# An antibody Fv against a helical face of a GreA/GreB domain protein

A glutamate on a target helix was the landmark of this site: in the starting model, heavy-chain loops closed around both its side chain and its backbone. The target was a bacterial protein containing a transcription elongation factor GreA/GreB N-terminal domain, and the binder was an antibody Fv.

Target sequence: MDKLKQEKVSMWKKKLQKLEEEYKGIMERRGEAMEMGDLRENNAYQTLTEDAETWRVRMGEVKKIIRDLEMEDNKVKS

Starting Fv: VH: QVQLVQSGAEVKKPGASVKVSCKAFGYTFTDHNMHWVRQAPGQGLEWVGWINPKSGKTRYAQKFQGRVTMTRDTSISTAYMELSRLRSDDTAVYYCARAIGPGLWGLDSWGQGTMVTVSS VL: DIQMTQSPSSVSASVGDRVTIACQASQYISNDINWYQQRPGKAPQLLIYAAFLLDSGVPSRFSGSGSGTDFTLTINSLQPEDFATYYCQQYYGSTHTFGGGTKLEIK

The predicted pose of the binder on its target:
Amino acid sequence: MDKLKQEKVSMWKKKLQKLEEEYKGIMERRGEAMEMGDLRENNAYQTLTEDAETWRVRMGEVKKIIRDLEMEDNKVKS
Amino acid sequence: QVQLVQSGAEVKKPGASVKVSCKAFGYTFTDHNMHWVRQAPGQGLEWVGWINPKSGKTRYAQKFQGRVTMTRDTSISTAYMELSRLRSDDTAVYYCARAIGPGLWGLDSWGQGTMVTVSS
Amino acid sequence: DIQMTQSPSSVSASVGDRVTIACQASQYISNDINWYQQRPGKAPQLLIYAAFLLDSGVPSRFSGSGSGTDFTLTINSLQPEDFATYYCQQYYGSTHTFGGGTKLEIK
């Protein structure tokens, strides 16, 4: 059981790393869009901001899953 | 190993200009925006602006518009900040700092700081 | 320029305590906030970006939370090396303003 849990934690950590890399790509494109023109008229900037918000939520959910799996065996029942 | 090395301390009189340099080592200079941040003695951090070293495009805090110019020389991986019409409240340590990854966020490497003192 | 209001301006705490520092943006900034630690006489160091992502090598006792306009930095189980000043910085727009800072002093 602990071996299976460790494999799940490793899988989720790899997914988190991929999400973080994708988030950085989104923010690079957003930075480029900001430098290219007027933010008011820049649909790419707004779309990429919305994408970044989505990825932040996904990363937060995955971080919670990892945290819960890693702490499951060490919890003391009250 | 990323390193940012700044020019030495300056003492200036009110009304003068100062130009601080920041030489980058250990990464591709044109792939990261360079920021300038200052800190008056005993005070907090104040963002001055950024430059994109590839394009030369800049943005400045509103407070510094018309007094600050940021430039770079890509052939020597060096960024510059020039502040004109100096006054005593410009006395501060001026830092250069590199943005983390692509885009305009997270300052993950900082220069050692350059003390600029403006006094009569 | 977007204003960042940081509170408290200072806090005294003991080793082992939990400390929470707040920043409020004058407008919506999505998740575009960094947190920095500055030890006396040193340049600032990045702790957190994107409101909650720890920079490489930052201890897990540091965490960030919040979205939109209200953000927090939390230090769980304060250590002696955490005695420093902490700054938030927004990077939502083209200008990247800092909060006023919070000085953390050990009792």

Every structure and binding effect described here was computed, not measured. Residues are numbered sequentially along each chain, not by an antibody scheme.

That glutamate, target Glu35, was held by heavy-chain Asn33, Trp50, Asn52 and Lys57. The light chain covered target Tyr23, Met27 and Arg56, and light-chain Asp32 formed a salt bridge with target Arg30. Each mutant was made from the best design so far, the working design, and compared with it.

## 1. Light-chain N31L

N31L, in CDR-L1, yielded a binder predicted to be tighter than the starting Fv. The asparagine had lain against target Arg56 and hydrogen-bonded to it. Leucine gave up that bond but packed more broadly, against target Tyr23, Ala52, Glu53 and Arg56. Light-chain Tyr28 and Ser30 lost their hydrogen bonds to target Glu53, while heavy-chain Trp105 settled against target Glu35. An aromatic ring, a methyl group and the aliphatic stems of charged residues make a fairly greasy patch, which probably suited leucine better. N31L was carried forward.

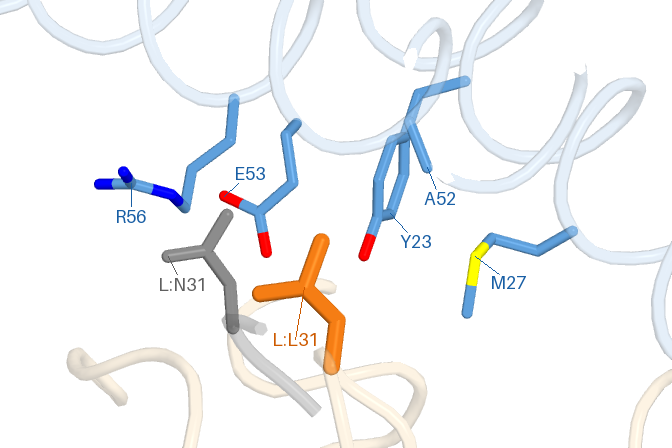
Light-chain N31L, with the old side chain in gray, the new one in orange, and target Tyr23, Met27, Ala52, Glu53 and Arg56 in blue. Here and below, any dashes link polar atoms that lie close in one sampled model; the discussion ignores those that don't recur across predictions.

## 2. Heavy-chain G101K

The G101K mutant was expected to bind less avidly than the working design. This CDR-H3 glycine had made no lasting contact with the target. Lysine formed a salt bridge with target Glu28, but also brought its charge close to target Lys24. That repulsion, or the loss of glycine's backbone freedom, may have outweighed the new ion pair. Glycine stayed.

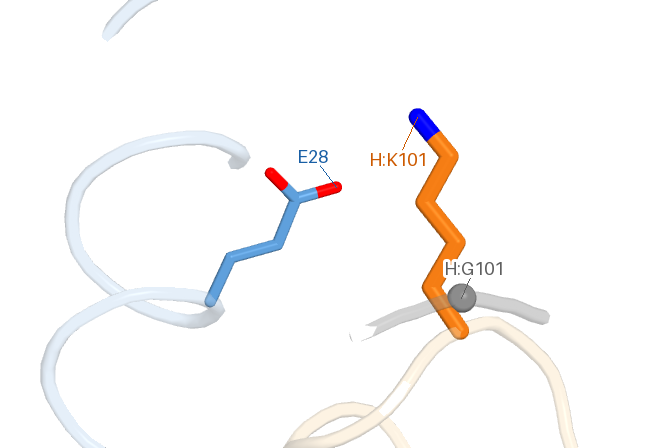
Heavy-chain G101K, shown with target Glu28.

## 3. Heavy-chain P102K

With P102K, the computed outcome was a likely looser binder. The CDR-H3 proline had rested on target Glu32, whereas lysine only grazed target Glu28 and Glu32, forming no salt bridge. The hydrogen bond from the backbone of light-chain Ala50 to target Tyr23 was among the losses elsewhere. Proline may have braced the loop in a way that a flexible side chain could not, and it was retained.

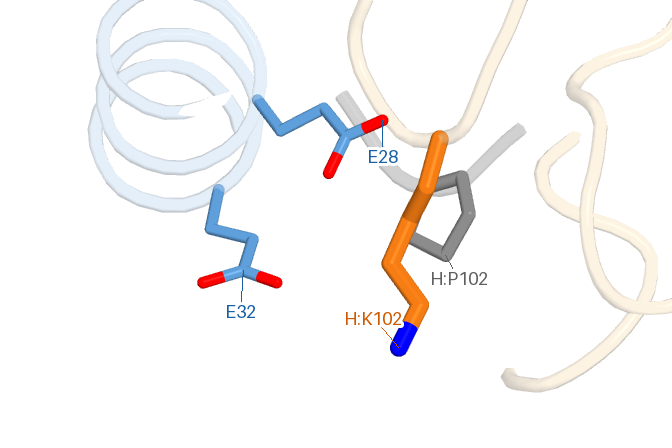
Heavy-chain P102K, shown with target Glu28 and Glu32.

## 4. Light-chain D32I

D32I was predicted to hinder binding severely. It removed the CDR-L1 carboxylate that paired with target Arg30, and the mutant could not be placed reliably on the target, so there were no new contacts to interpret. The natural inference was that the salt bridge anchored the light chain, and that isoleucine offered the arginine no substitute. The change was dropped.

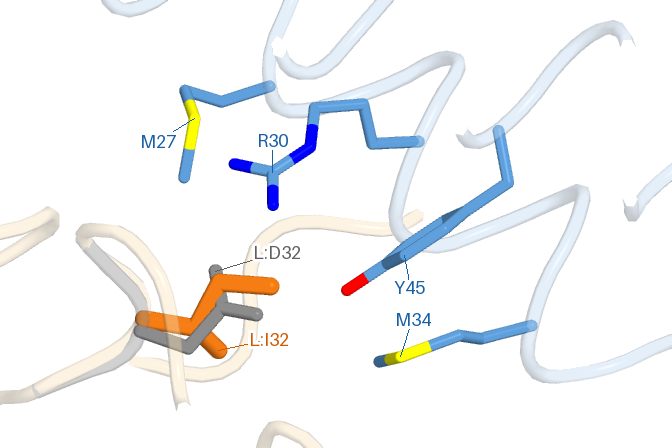
Light-chain D32I, shown with target Met27, Arg30, Met34 and Tyr45.

## 5. Light-chain L53M

L53M, in CDR-L2, yielded a looser binder in the model. Leucine had fitted against target Glu20, Tyr23 and Lys24. Of these, methionine kept only Glu20, reaching instead to target Met59, and the Fv shifted on the target. Heavy-chain Leu104 also came away from target Glu28. The branched leucine seemed to seat this turn of helix better than a longer, more flexible chain, and it stayed.

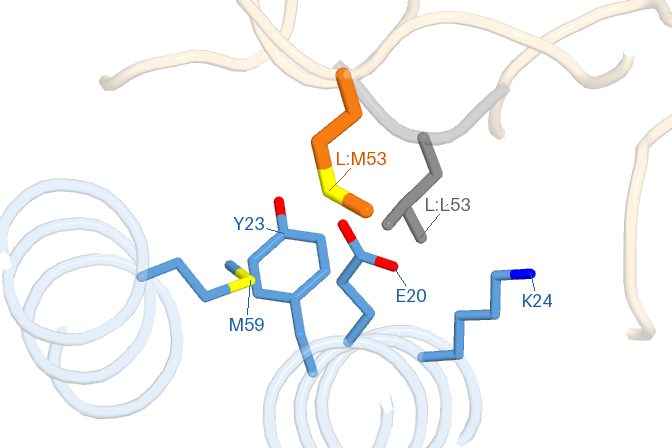
Light-chain L53M, shown with target Glu20, Tyr23, Lys24 and Met59.

## 6. Heavy-chain G103T

The Fv with G103T was expected to bind far less avidly than the working design. This CDR-H3 glycine had skimmed target Met27, Glu28, Gly31 and Glu32, and with threonine no trustworthy binding geometry emerged. Where a loop passes so near a helix, there is probably no room for a β-branched side chain, although the loop may also have needed backbone angles that favor glycine. The change was set aside.

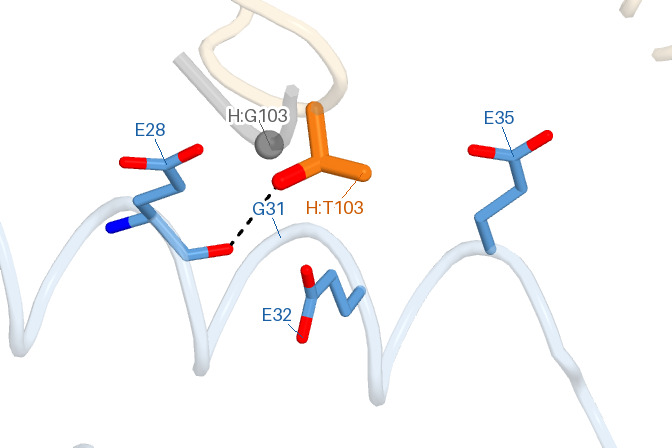
Heavy-chain G103T, shown with target Glu28, Gly31, Glu32 and Glu35.

## 7. Light-chain Y49S

The prediction for Y49S was a much looser binder. This framework tyrosine had only brushed target Lys24, and serine made no steady contact. So small a direct loss hardly explained the result. Heavy-chain Pro102 and Leu104 both changed partners on the target, however, suggesting that the ring helped position CDR-H3. Tyrosine was kept.

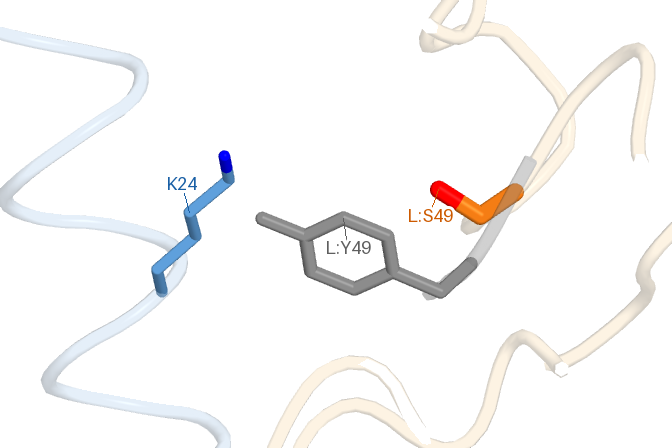
Light-chain Y49S, shown with target Lys24.

## 8. Light-chain F52L

F52L was predicted to help binding greatly. At this CDR-L2 position, leucine touched the same target residues as phenylalanine had: Tyr23, Arg56 and Met59. The differences lay elsewhere. Heavy-chain Trp105 gained a hydrogen bond to the backbone of target Gly31 and light-chain Tyr91 met target Met34, while heavy-chain Lys57 lost a bond to the backbone of target Met36. The smaller side chain may have let the whole Fv settle more comfortably while still covering the hydrophobic patch. F52L joined N31L in the working design.

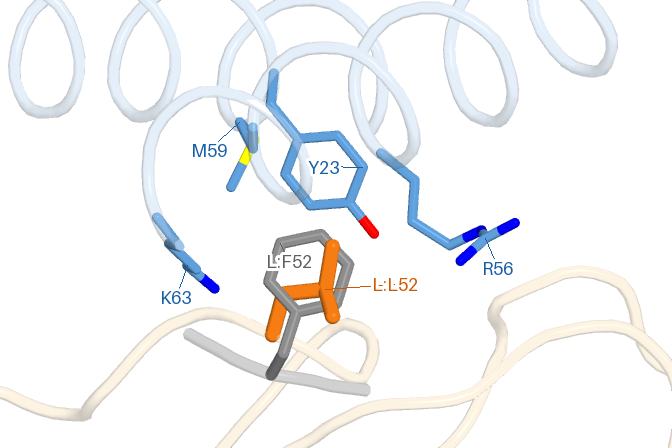
Light-chain F52L, shown with target Tyr23, Arg56, Met59 and Lys63.

## 9. Light-chain L52Y

L52Y, applied to the new working design, yielded a binder modelled as looser. Tyrosine still leaned on target Arg56 but lost leucine's contacts with target Tyr23 and Met59. Phenylalanine and tyrosine had now both fared worse than leucine, which suggested that a compact aliphatic group fitted here better than a flat ring. Leucine remained.

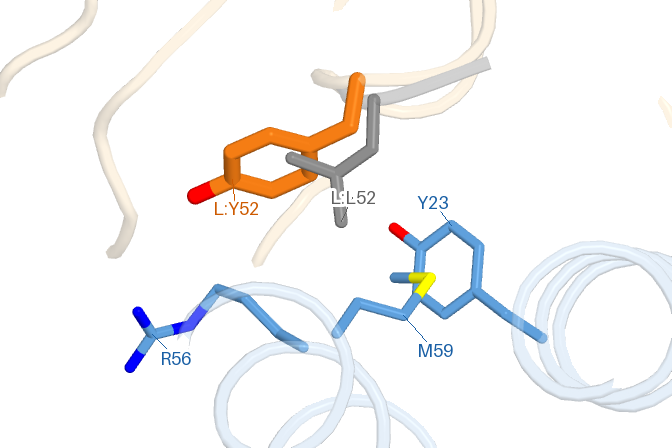
Light-chain L52Y, shown with target Tyr23, Arg56 and Met59.

## 10. Heavy-chain N52H

The N52H mutant was expected to bind less avidly than the working design. The CDR-H2 asparagine had hydrogen-bonded to target Glu35, and histidine found no stable partner. Heavy-chain Trp50 and Lys57 also lost their hold on that glutamate. Histidine can donate a hydrogen bond, but its ring probably could not reproduce the small amide's geometry. It was not adopted.

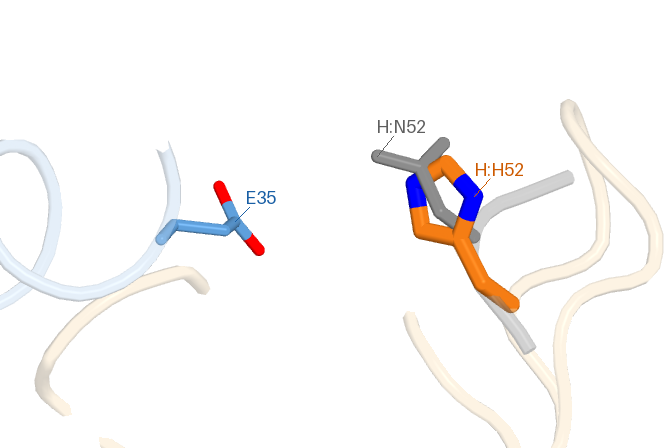
Heavy-chain N52H, shown with target Glu35.

## 11. Heavy-chain N52R

N52R came out of the calculation as likely looser than the working design. Despite its complementary charge, arginine made only glancing contact with target Glu35, in place of asparagine's hydrogen bond. Heavy-chain Asn33, Trp50 and Lys57 all lost their contacts with that residue too. As with histidine, a larger side chain appeared to disrupt a closely fitted cluster, so asparagine stayed.

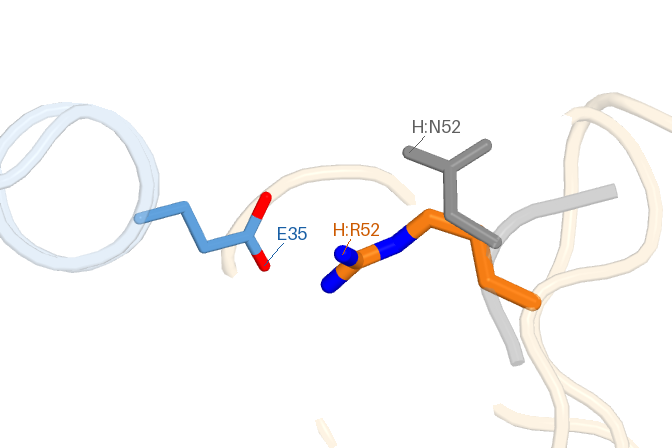
Heavy-chain N52R, shown with target Glu35.

## 12. Light-chain Y49L

Y49L was predicted to hinder binding strongly. Leucine lost the framework tyrosine's faint contact with target Lys24. The contacts that had arrived with F52L also disappeared: heavy-chain Trp105 with target Gly31, and light-chain Tyr91 with target Met34. Since neither serine nor leucine could stand in, the retained tyrosine probably supported the interface through its size and shape.

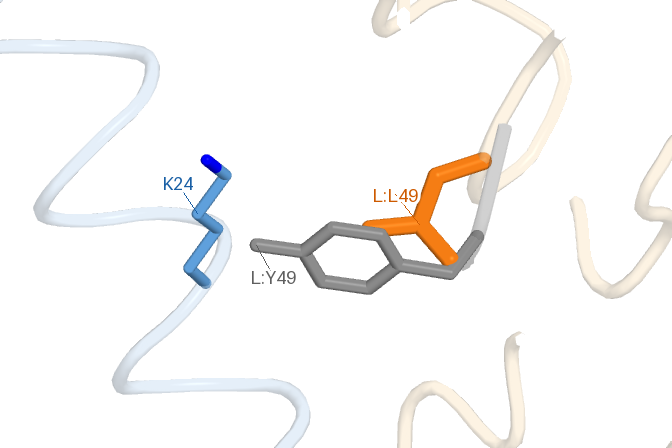
Light-chain Y49L, shown with target Lys24.

## 13. Light-chain L31I

L31I yielded a far looser binder in the prediction. Isoleucine kept the CDR-L1 contacts with target Tyr23 and Ala52 but lost target Arg56, and again the contacts gained with F52L went. Light-chain Tyr28 and Ser30 replaced light-chain Ser67 as hydrogen-bond partners of target Glu53, evidently without compensating. Hydrophobicity alone seemed insufficient, and leucine, which branches one carbon farther out, presumably had the better shape. It was kept.

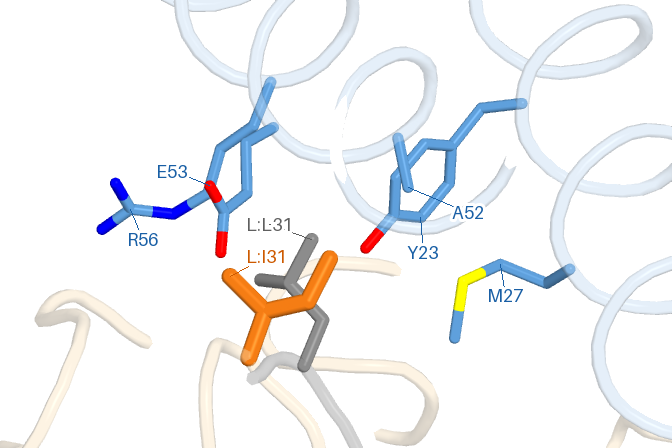
Light-chain L31I, shown with target Tyr23, Met27, Ala52, Glu53 and Arg56.

## 14. Heavy-chain L104K

The Fv with L104K was expected to bind much less avidly than the working design. The CDR-H3 leucine had lain against target Lys24 and Glu28, probably along their aliphatic stems. Lysine made no persistent contact, and heavy-chain Asn33, Trp50 and Asn52 all let go of target Glu35. Although those neighbors were charged, the spot apparently called for nonpolar packing. The change was discarded.

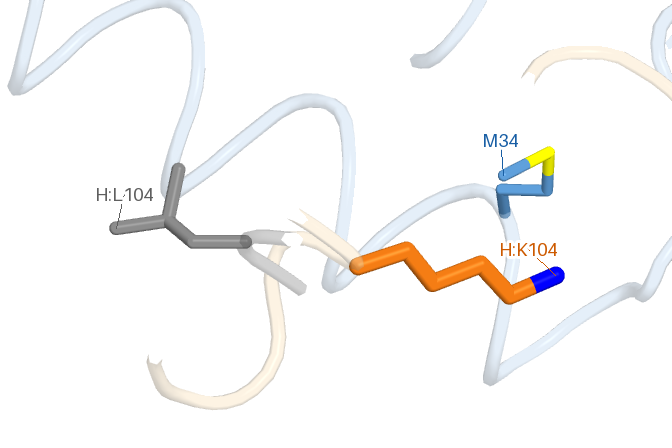
Heavy-chain L104K, with the old binder laid onto the new pose and target Met34 drawn.

## 15. Heavy-chain L104H

For L104H, the computed outcome was a far looser binder. Histidine left leucine's place on target Lys24 and Glu28, instead touching target Met34 and hydrogen-bonding to target Glu35. Heavy-chain Asn33 and Trp105 lost their contacts with that glutamate. The new bond looked like a symptom of a displaced loop, and leucine stayed.

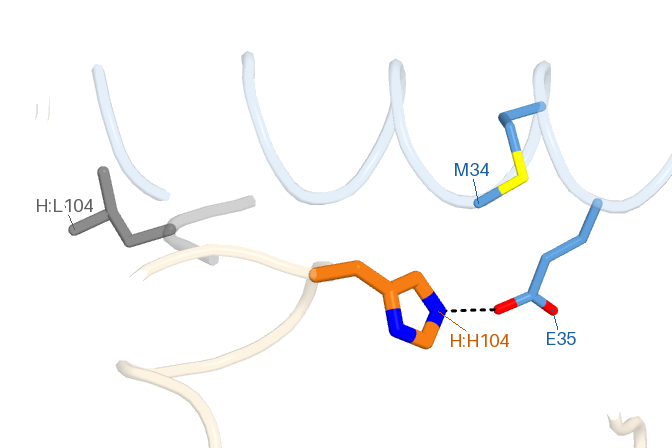
Heavy-chain L104H, with the old binder laid onto the new pose and target Met34 and Glu35 drawn.

## 16. Light-chain A50V

A50V was predicted to hinder binding markedly. Valine preserved this CDR-L2 residue's backbone hydrogen bond to target Tyr23 and its contact with target Met27, and added packing against the tyrosine. Across the interface, however, heavy-chain Asn33, Trp50 and Asn52 lost target Glu35. The extra bulk may have acted as a wedge, easing the heavy chain off its site. Alanine was retained.

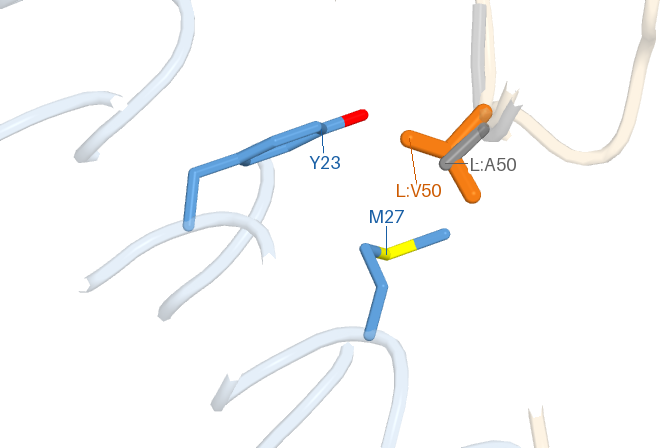
Light-chain A50V, shown with target Tyr23 and Met27.

## The resulting design and what the target wants

The best design was light-chain N31L/F52L, predicted to bind far better than the starting Fv, with a confidently modelled interface.

Final Fv: VH: QVQLVQSGAEVKKPGASVKVSCKAFGYTFTDHNMHWVRQAPGQGLEWVGWINPKSGKTRYAQKFQGRVTMTRDTSISTAYMELSRLRSDDTAVYYCARAIGPGLWGLDSWGQGTMVTVSS VL: DIQMTQSPSSVSASVGDRVTIACQASQYISLDINWYQQRPGKAPQLLIYAALLLDSGVPSRFSGSGSGTDFTLTINSLQPEDFATYYCQQYYGSTHTFGGGTKLEIK

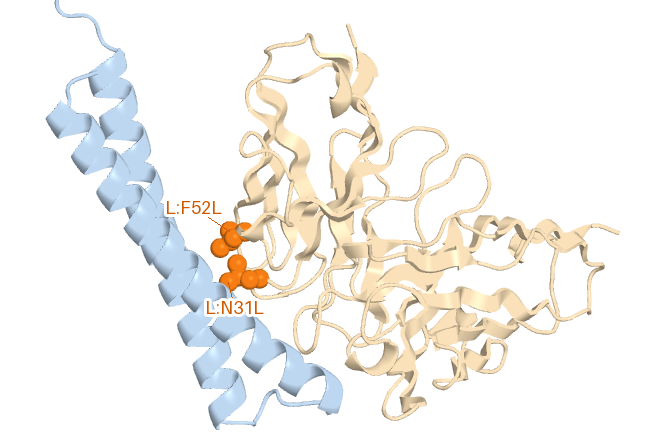
The whole final complex, with the target in pale blue, the binder in pale orange, and the side chains changed by light-chain N31L/F52L as orange spheres.

The predictions favored closely fitted aliphatic packing around target Tyr23. That meant leucine at light-chain positions 31, 52 and 53, which together also reached target Glu20, Lys24, Ala52, Arg56 and Met59, and a small alanine at light-chain 50 against target Met27. Shape mattered: aromatic rings at light-chain 52, β-branching at 31 or 50, and methionine at 53 were all disfavored.

On the polar side, the models favored light-chain Asp32 opposite target Arg30, and a small amide at heavy-chain 52, holding target Glu35 alongside heavy-chain Asn33, Trp50, Lys57 and Trp105. They preferred CDR-H3 with heavy-chain Gly101, Pro102, Gly103 and Leu104 intact, and a tyrosine at light-chain 49 despite its slight contact with the target.

They argued against adding positive charge merely because a target glutamate was nearby, and against gaining a local contact at the expense of the heavy chain's grip on target Glu35.